Substitutions in a nanobody directed at a prolyl 4-hydroxylase domain protein

The target is the prolyl 4-hydroxylase alpha subunit Fe(2+) 2OG dioxygenase domain-containing protein from leotiomyceta.

Target sequence: MMEDLQVTRYLEGQQYTNHYDWAANPAARNQTTNRETTFFAVLDVECASCGTRFPKISVDWGVEDERWCNLVDCAAQTELTVRAVAGSAVFWRNLHSDGTGDARTLHAGLPAVGGKKIGLNIWTRRGV

Starting nanobody, numbered sequentially like the target: QVQLQESGGGLVQAGGSLRLSCAASGSISDILFAGWYRQAPGKEREFVAAIIFYVDDVYADSVKGRFTISRDNAKNTVYLQMNSLKPEDTAVYYCAVLAYDPGFRMYWGQGTQVTVSS

Predicted complex (target, then binder):
């Protein structure tokens, strides 16, 4: 089941601090479903270092194909940082197979320094 | 398999208008967005406009008020009406479609050249 699409606009200097897309207690929000997957597409971007950071994911970019550095910040080895590239997207699963939230999906929208960013969030939902 | 074909590009004087078309062939279900990007020589591809299905139309600031995106569902076609064209609008224009068909799929056209002379 797909949630209504969301366009997000980050104006100069705006950010979205660390959060999860999944809910720890959907019932407290009067919800019978939870966000199973996130697809975040960058539609337009003017800012330079305004990507999406996952502080609980570490990657050794030194052993990966160097072309990854076009899409991720390869200097950020302790906190996966996906660059904001127009026409690109990032996809992740929010929930483990048993329906519990995956703590590794903690993420932030970094500050839009140097201009705006327009993103598109696409969430799929799973029954709780 | 979906294929996208752009048309309507060409040479136009500054202040003029063009209408681009993007025709989709093949079977597309659950289209999430359809839009236009452009790329000038020596520059990175940049966003122009998109229809976010059931939500909103989105425009780059540089084209707001001059360009209008629209769709004809019966013809599986997306249009970009470009008015008050400027030399800086010169680029190859690419159609893009994002669809969900038990997985996210992005489709790109081959591009159509738009040249705006001063």
């Amino acid at each position: 089941m797909m949630e209504d699409l969301q366009v997000t606009r980050y104006l100069e200097g705006q950010q979205y601090t660390n959060h999860y897309d999944w809910a720890a207690n959907p019932a407290a929000r009067n919800q019978t479903t939870n966000r199973e997957t996130t697809f975040f597409a960058v539609l337009d971007v003017e800012c330079a270092s305004c990507g999406t950071r996952f502080p609980k994911i570490s990657v050794d970019w030194g052993v990966e194909d160097e072309r990854w550095c076009n899409l991720v910040d390869c200097a950020a080895q302790t906190e996966l940082t996906v660059r904001a590239v127009a026409g690109s997207a990032v996809f992740w699963r929010n929930l483990h197979s048993d329906g519990t939230g995956d703590a590794r999906t903690l993420h932030a929208g970094l500050p839009a320094v140097g201009g705006k960013k327009i993103g598109l969030n696409i969430w799929t939902r799973r029954g709780v | 398999q979906v294929q996208l074909q752009e048309s309507g590009g060409g040479l136009v004087q500054a202040g003029g208008s063009l209408r681009l078309s993007c025709a989709a062939s093949g079977s597309i279900s659950d289209i999430l967005f359809a839009g236009w990007y452009r790329q000038a020589p020596g520059k990175e591809r940049e966003f122009v406009a998109a229809i976010i299905f059931y939500v909103d139309d989105v425009y780059a600031d540089s084209v707001k008020g001059r360009f209008t995106i629209s769709r004809d569902n019966a013809k599986n076609t997306v249009y970009l009406q470009m008015n008050s064209l400027k030399p800086e609008d010169t680029a190859v224009y690419y159609c893009a479609v994002l669809a969900y068909d038990p997985g996210f799929r992005m489709y790109w056209g081959q591009g159509t050249q738009v040249t705006v002379s001063s």

All structures here are computer models, and every effect on binding is predicted from them rather than measured.

The first step introduces L32Y, F33K and I52T into the binder, and its predicted affinity falls. In the starting design, CDR1 residue L32 rests against target M2, L5 and I122, its neighbour F33 against target L43 and L120, and CDR2 residue I52 against target L5, V7 and L120. The variant cannot be placed reliably. A charge and new hydroxyl groups probably suit this nonpolar surface poorly, although no single substitution can be blamed.

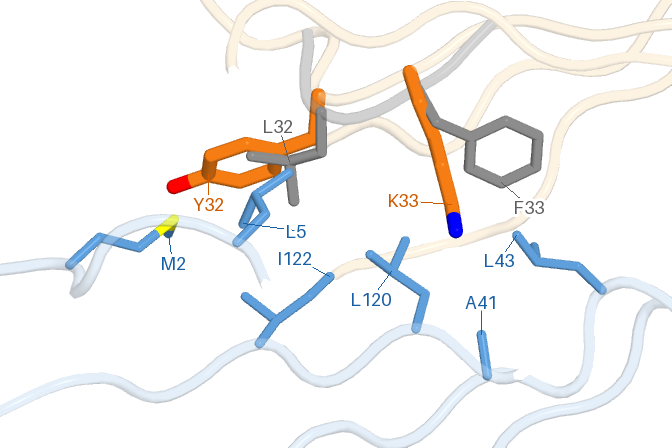
F33K and L32Y laid onto the earlier pose, with old side chains gray, new ones orange and target residues, including M2, L5, L43 and L120, blue. Dashes in these pictures mark polar contacts in a single prediction; the discussion ignores those that don't recur across predictions.

The outcome of Y100L, in CDR3, is a predicted loss of binding. Y100 lies against target M2, whereas the leucine variant has no dependable binding mode. Leucine is hydrophobic too, so the position may need the reach or flat face of a ring.

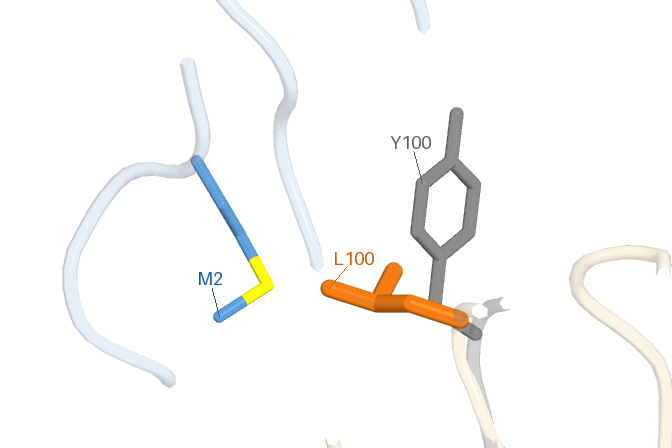
Y100L beside target M2.

When it comes to F104M, also in CDR3, modelled binding stays about where it was. F104 meets target F39, F91 and I122; methionine gives up F91, and binder F33 loses target L120. A flexible nonpolar chain appears to be an adequate replacement, but the starting design remains the incumbent, the best so far.

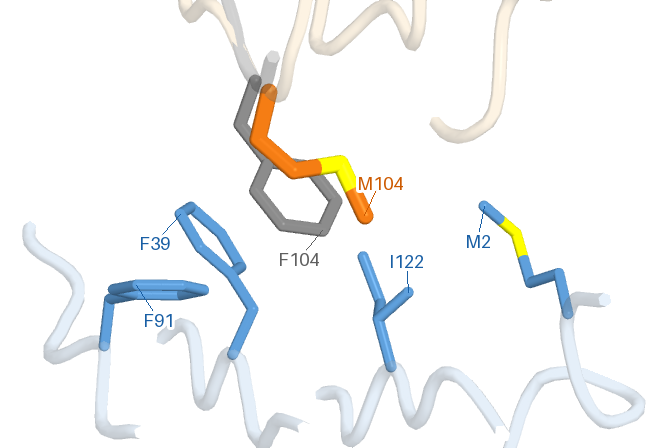
F104M with target M2, F39, F91 and I122.

Following L32Y, V58W and F104E, computed affinity decreases relative to the incumbent. All the original side chains touch hydrophobic residues, with V58 of CDR2 on target I118, and the variant's placement is uncertain. Burying glutamate beside target F39 and F91 could be costly, as could crowding by the larger rings.

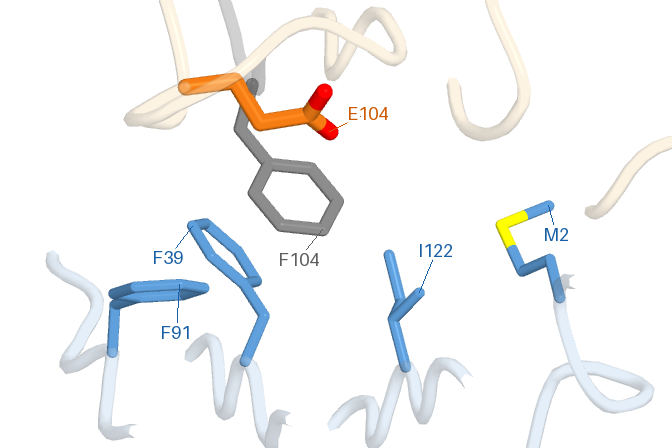
F104E with target M2, F39, F91 and I122.

If the binder undergoes I52H, its complex is predicted to form less readily. Isoleucine sits among target L5, V7 and L120, and no trustworthy arrangement emerges with histidine. A polar, planar ring is presumably a poor match for these aliphatic side chains.

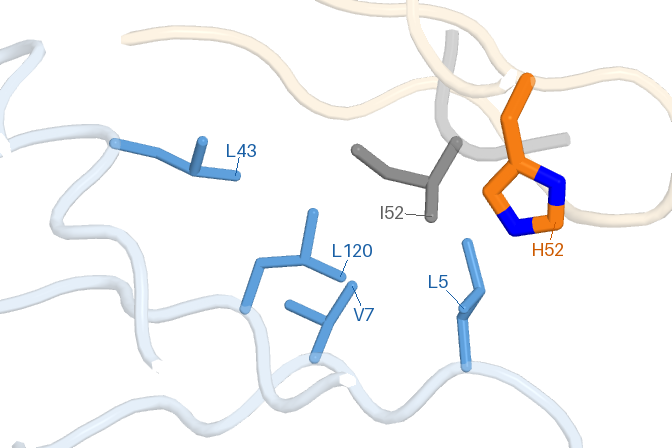
I52H laid onto the earlier pose, with target L5, V7, L43 and L120.

Given F53V and Y100M, the variant is expected to fall short of the incumbent. F53 in CDR2 only grazes target L5, while Y100 contacts target M2. The new contacts cannot be established, but the result agrees with Y100L in suggesting that the ring at position 100 matters. F53V may also contribute.

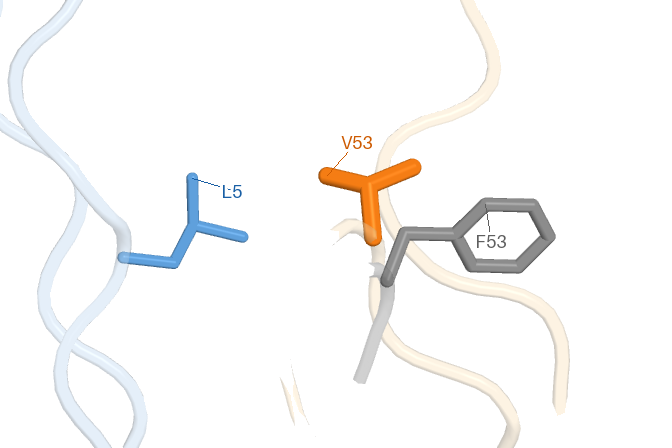
F53V beside target L5.

With V58L and F104P introduced, predicted affinity rises, and both are carried forward. L58 trades steady contact with target I118 for glancing contact with R9, L43 and I118, and P104 retains only target F39. Binder F33 and I52 both lose target L120, and I52 also loses target L5. These thinner contacts do not explain the gain. Proline may stiffen CDR3 in a useful shape, but its effect is not separated from that of V58L.

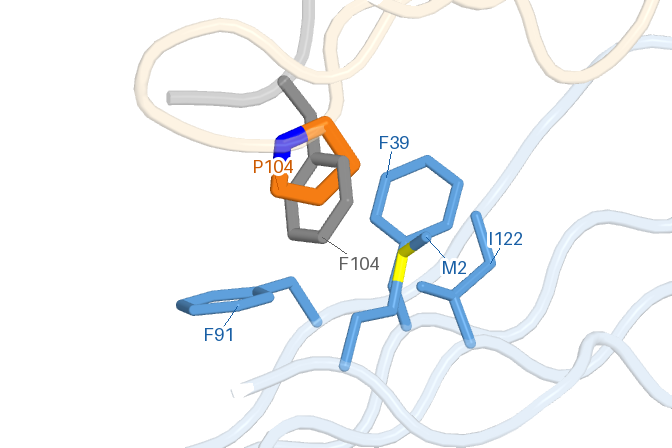
F104P with target M2, F39, F91 and I122.

The outcome of F33P, I52G and L98G is a large loss of modelled binding. In the incumbent, F33 covers target L43, I52 meets target V7 and L43, and L98 of CDR3 meets target F39 and I122. The variant finds no convincing position, plausibly because so much nonpolar bulk is removed and because proline and glycine alter backbone preferences.

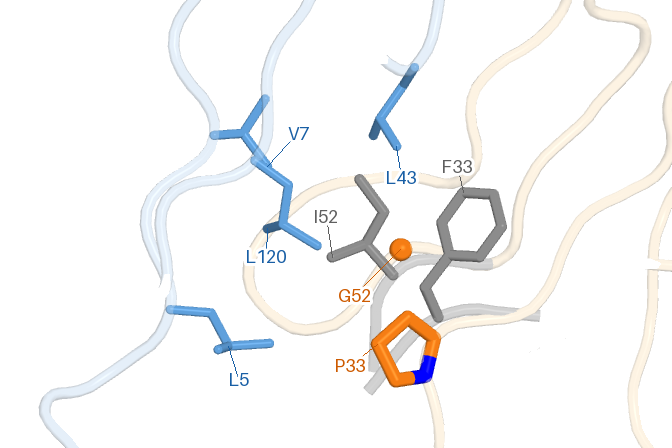
I52G and F33P laid onto the earlier pose, with target L5, V7, L43 and L120.

As for L98R, Y100Q and M106S, predicted binding gets far worse. Beforehand, L98 lies on target F39 and I122, Y100 reaches target M2 and T124, and M106 brushes target G87. No reliable complex results. Charged and polar groups in this part of CDR3 would probably shed water without finding compensating partners.

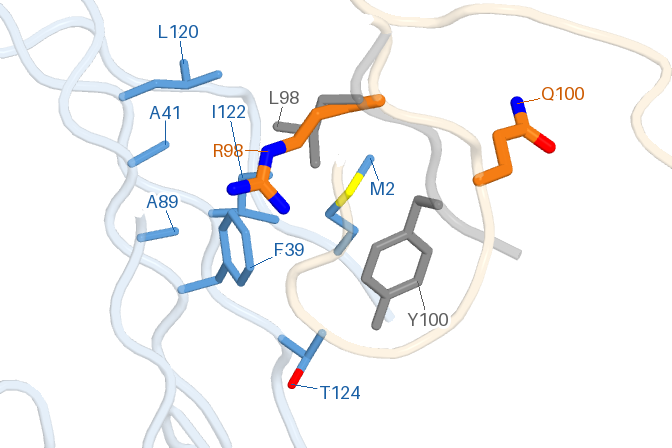
Y100Q and L98R laid onto the earlier pose, with target residues including M2, F39, I122 and T124.

Following L32F and P104K, computed affinity decreases. F32 keeps target M2 and L5 but loses I122, and K104 contacts target F91 instead of F39. New contacts of binder I52 with target L120 and binder M106 with target G87 do not compensate. Either a poorly fitting ring or the exchange of rigid proline for flexible, charged lysine could be responsible.

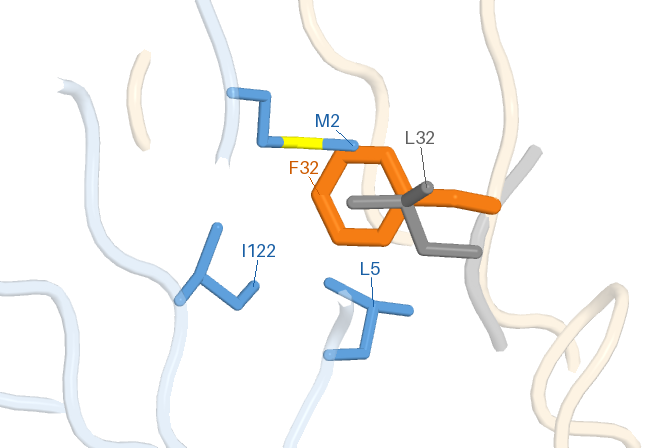
L32F with target M2, L5 and I122.

If the binder undergoes D30N, the complex is expected to form about as readily. Neither side chain at this CDR1 position engages the target consistently, which may be why removing the charge matters little. The incumbent stands.

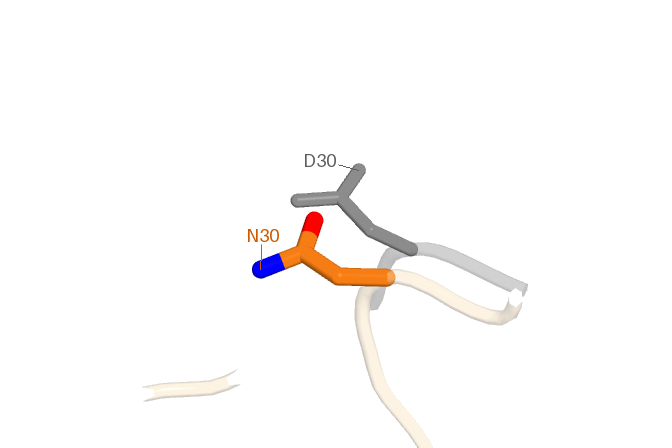
D30N, with no target residue near enough to draw.

Given D30N, Y100W and M106Y, the variant is expected to surpass the incumbent, and it takes its place. Where Y100 reaches target M2 and T124, the larger indole of W100 also spans F39, F91 and I122. Y106 turns a marginal contact with target G87 into close packing and a hydrogen bond to its backbone, and binder P104 gains target F91. Since D30N alone is neutral, the benefit probably comes from one or both of the new aromatic residues.

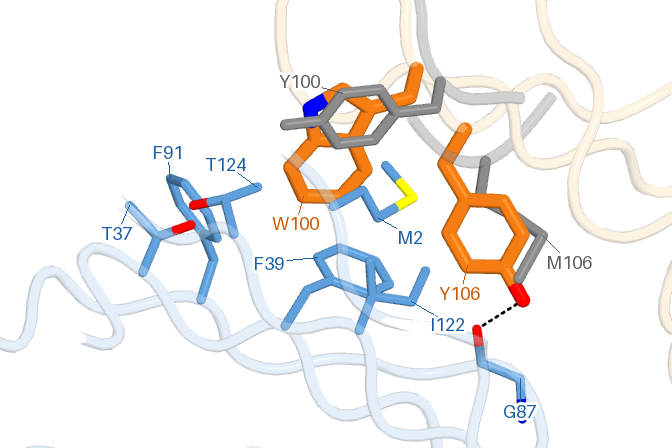
Y100W and M106Y with target residues including M2, F39, G87, F91 and I122.

With V55K, W100Y and R105S introduced, predicted affinity holds roughly steady, and the incumbent is retained. V55 in CDR2 only skims target L5 and V7, whereas K55 lies against L5 and hydrogen bonds to its backbone. Tyrosine at position 100 loses target F39 and F91, binder L98 gains target I122, and position 105 makes no lasting contact in either form. Gains and losses may be cancelling.

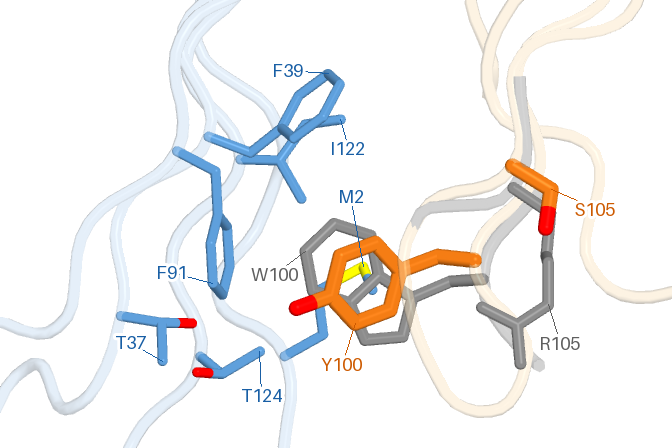
W100Y and R105S with target residues including M2, F39, F91 and I122.

The outcome of P104A is a large predicted loss of binding. Proline touches target F39 and F91, but alanine keeps only F39. In addition, binder W100 loses both of these rings, and binder Y106 loses its hydrogen bond to target G87. Such widespread change from one substitution suggests that proline holds CDR3 in a shape that positions its neighbours.

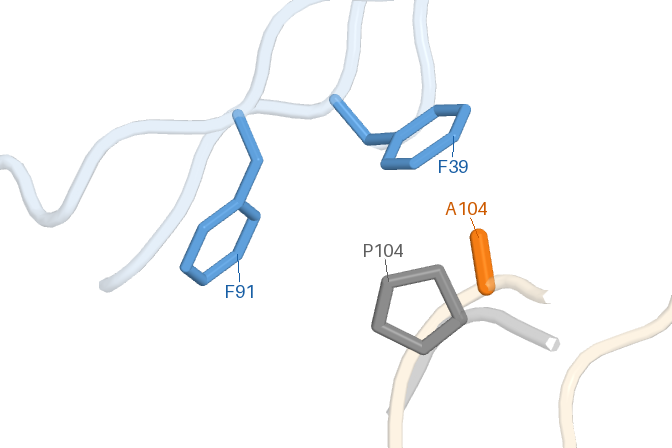
P104A with target F39 and F91.

When it comes to F33S and F53L, modelled binding gets much worse. Serine loses the contact of F33 with target L43, while position 53 stays at the margin of target L5. Elsewhere, binder I52 parts from target V7, W100 parts from target F39, and Y106 loses its bond to target G87. Removal of the ring at position 33 is the likelier cause, though this step does not isolate it.

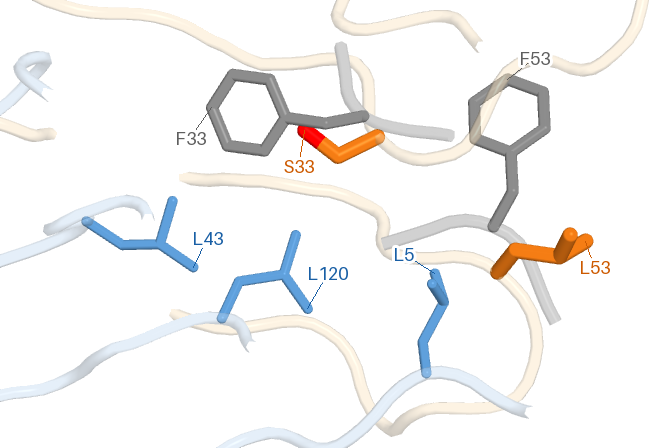
F33S and F53L with target L5, L43 and L120.

Following F33M, W100Y and Y106F, computed affinity decreases against the incumbent. M33 keeps only a light touch on target L43, and Y100 again misses target F39 and F91. F106 nestles against target A41, G87 and S88, but the hydrogen bond to G87 disappears along with the hydroxyl. Each change could account for part of the loss.

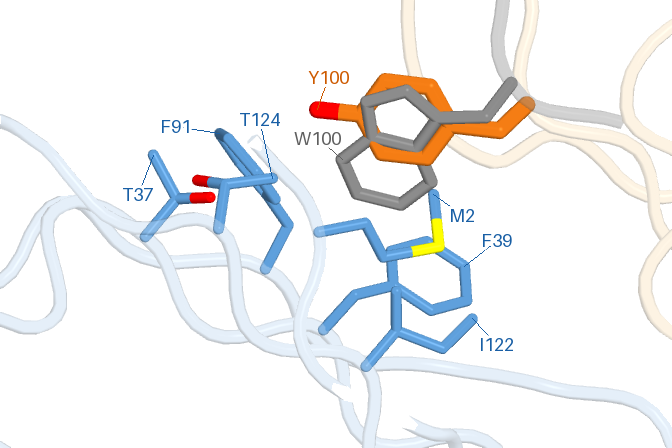
W100Y with target residues including M2, F39, F91 and T124.

If the binder undergoes R105S alone, the complex is predicted to form more readily, and the substitution is kept. Neither arginine nor serine contacts the target steadily, but neighbouring Y106 gains target A89. The benefit is probably indirect, perhaps through the way CDR3 settles. It also implies that V55K and W100Y together offset this gain in the earlier step.

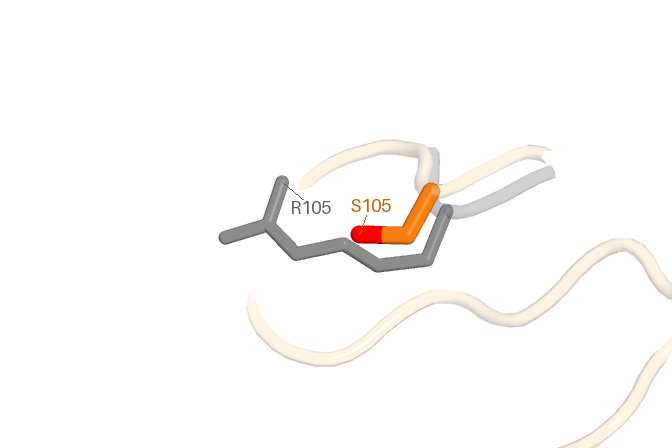
R105S, with no target residue near enough to draw.

Given F33M and W100Y, the variant is expected to bind less well than the incumbent. F33 sits firmly on target L43 and L120, which methionine scarcely reaches, and Y100 lacks the contacts of tryptophan with target F39 and F91. Binder V55 also loses target L5, and Y106 its hydrogen bond to target G87. The original rings may therefore help to seat the wider interface.

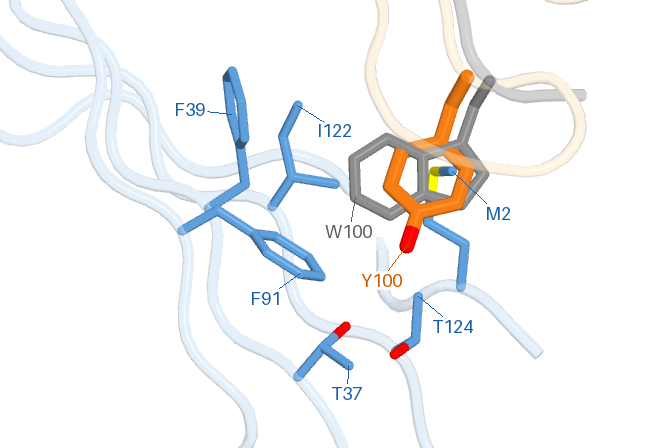
W100Y with target residues including F39, F91, I122 and T124.

The best design overall carries D30N, V58L, Y100W, F104P, R105S and M106Y. Its interface is modelled with confidence, and it is predicted to bind far better than the starting nanobody.

Final sequence: QVQLQESGGGLVQAGGSLRLSCAASGSISNILFAGWYRQAPGKEREFVAAIIFYVDDLYADSVKGRFTISRDNAKNTVYLQMNSLKPEDTAVYYCAVLAWDPGPSYYWGQGTQVTVSS

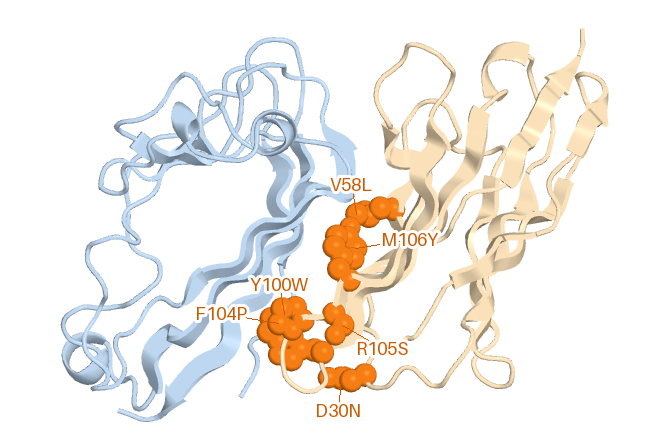
The final complex, with the target pale blue, the binder pale orange and side chains that differ from the start as orange spheres.

The predictions favour a binder that covers the target's hydrophobic strands with well-fitted nonpolar side chains. In CDR3, this means tryptophan at 100 across target M2, F39, F91, I122 and T124, leucine at 98 on target F39, proline at 104 on target F39 and F91, and tyrosine at 106 bonded to the backbone of target G87. Serine is preferred to arginine at 105. In the other loops, the favoured design keeps L32 on target M2, L5 and I122, F33 on target L43 and L120, and I52 on target V7 and L120.

The framework adds contacts that no step tests. Binder Y37 and R45 hydrogen bond to the backbones of target L43 and A86 respectively, F47 lies on target L43 and D44, and D61 forms a salt bridge with target K116. The predictions argue against polar or very small residues at binder positions 33, 52 and 98, smaller side chains at 100, and alanine in place of proline at 104, although the evidence at 33 and 98 comes only from combined substitutions.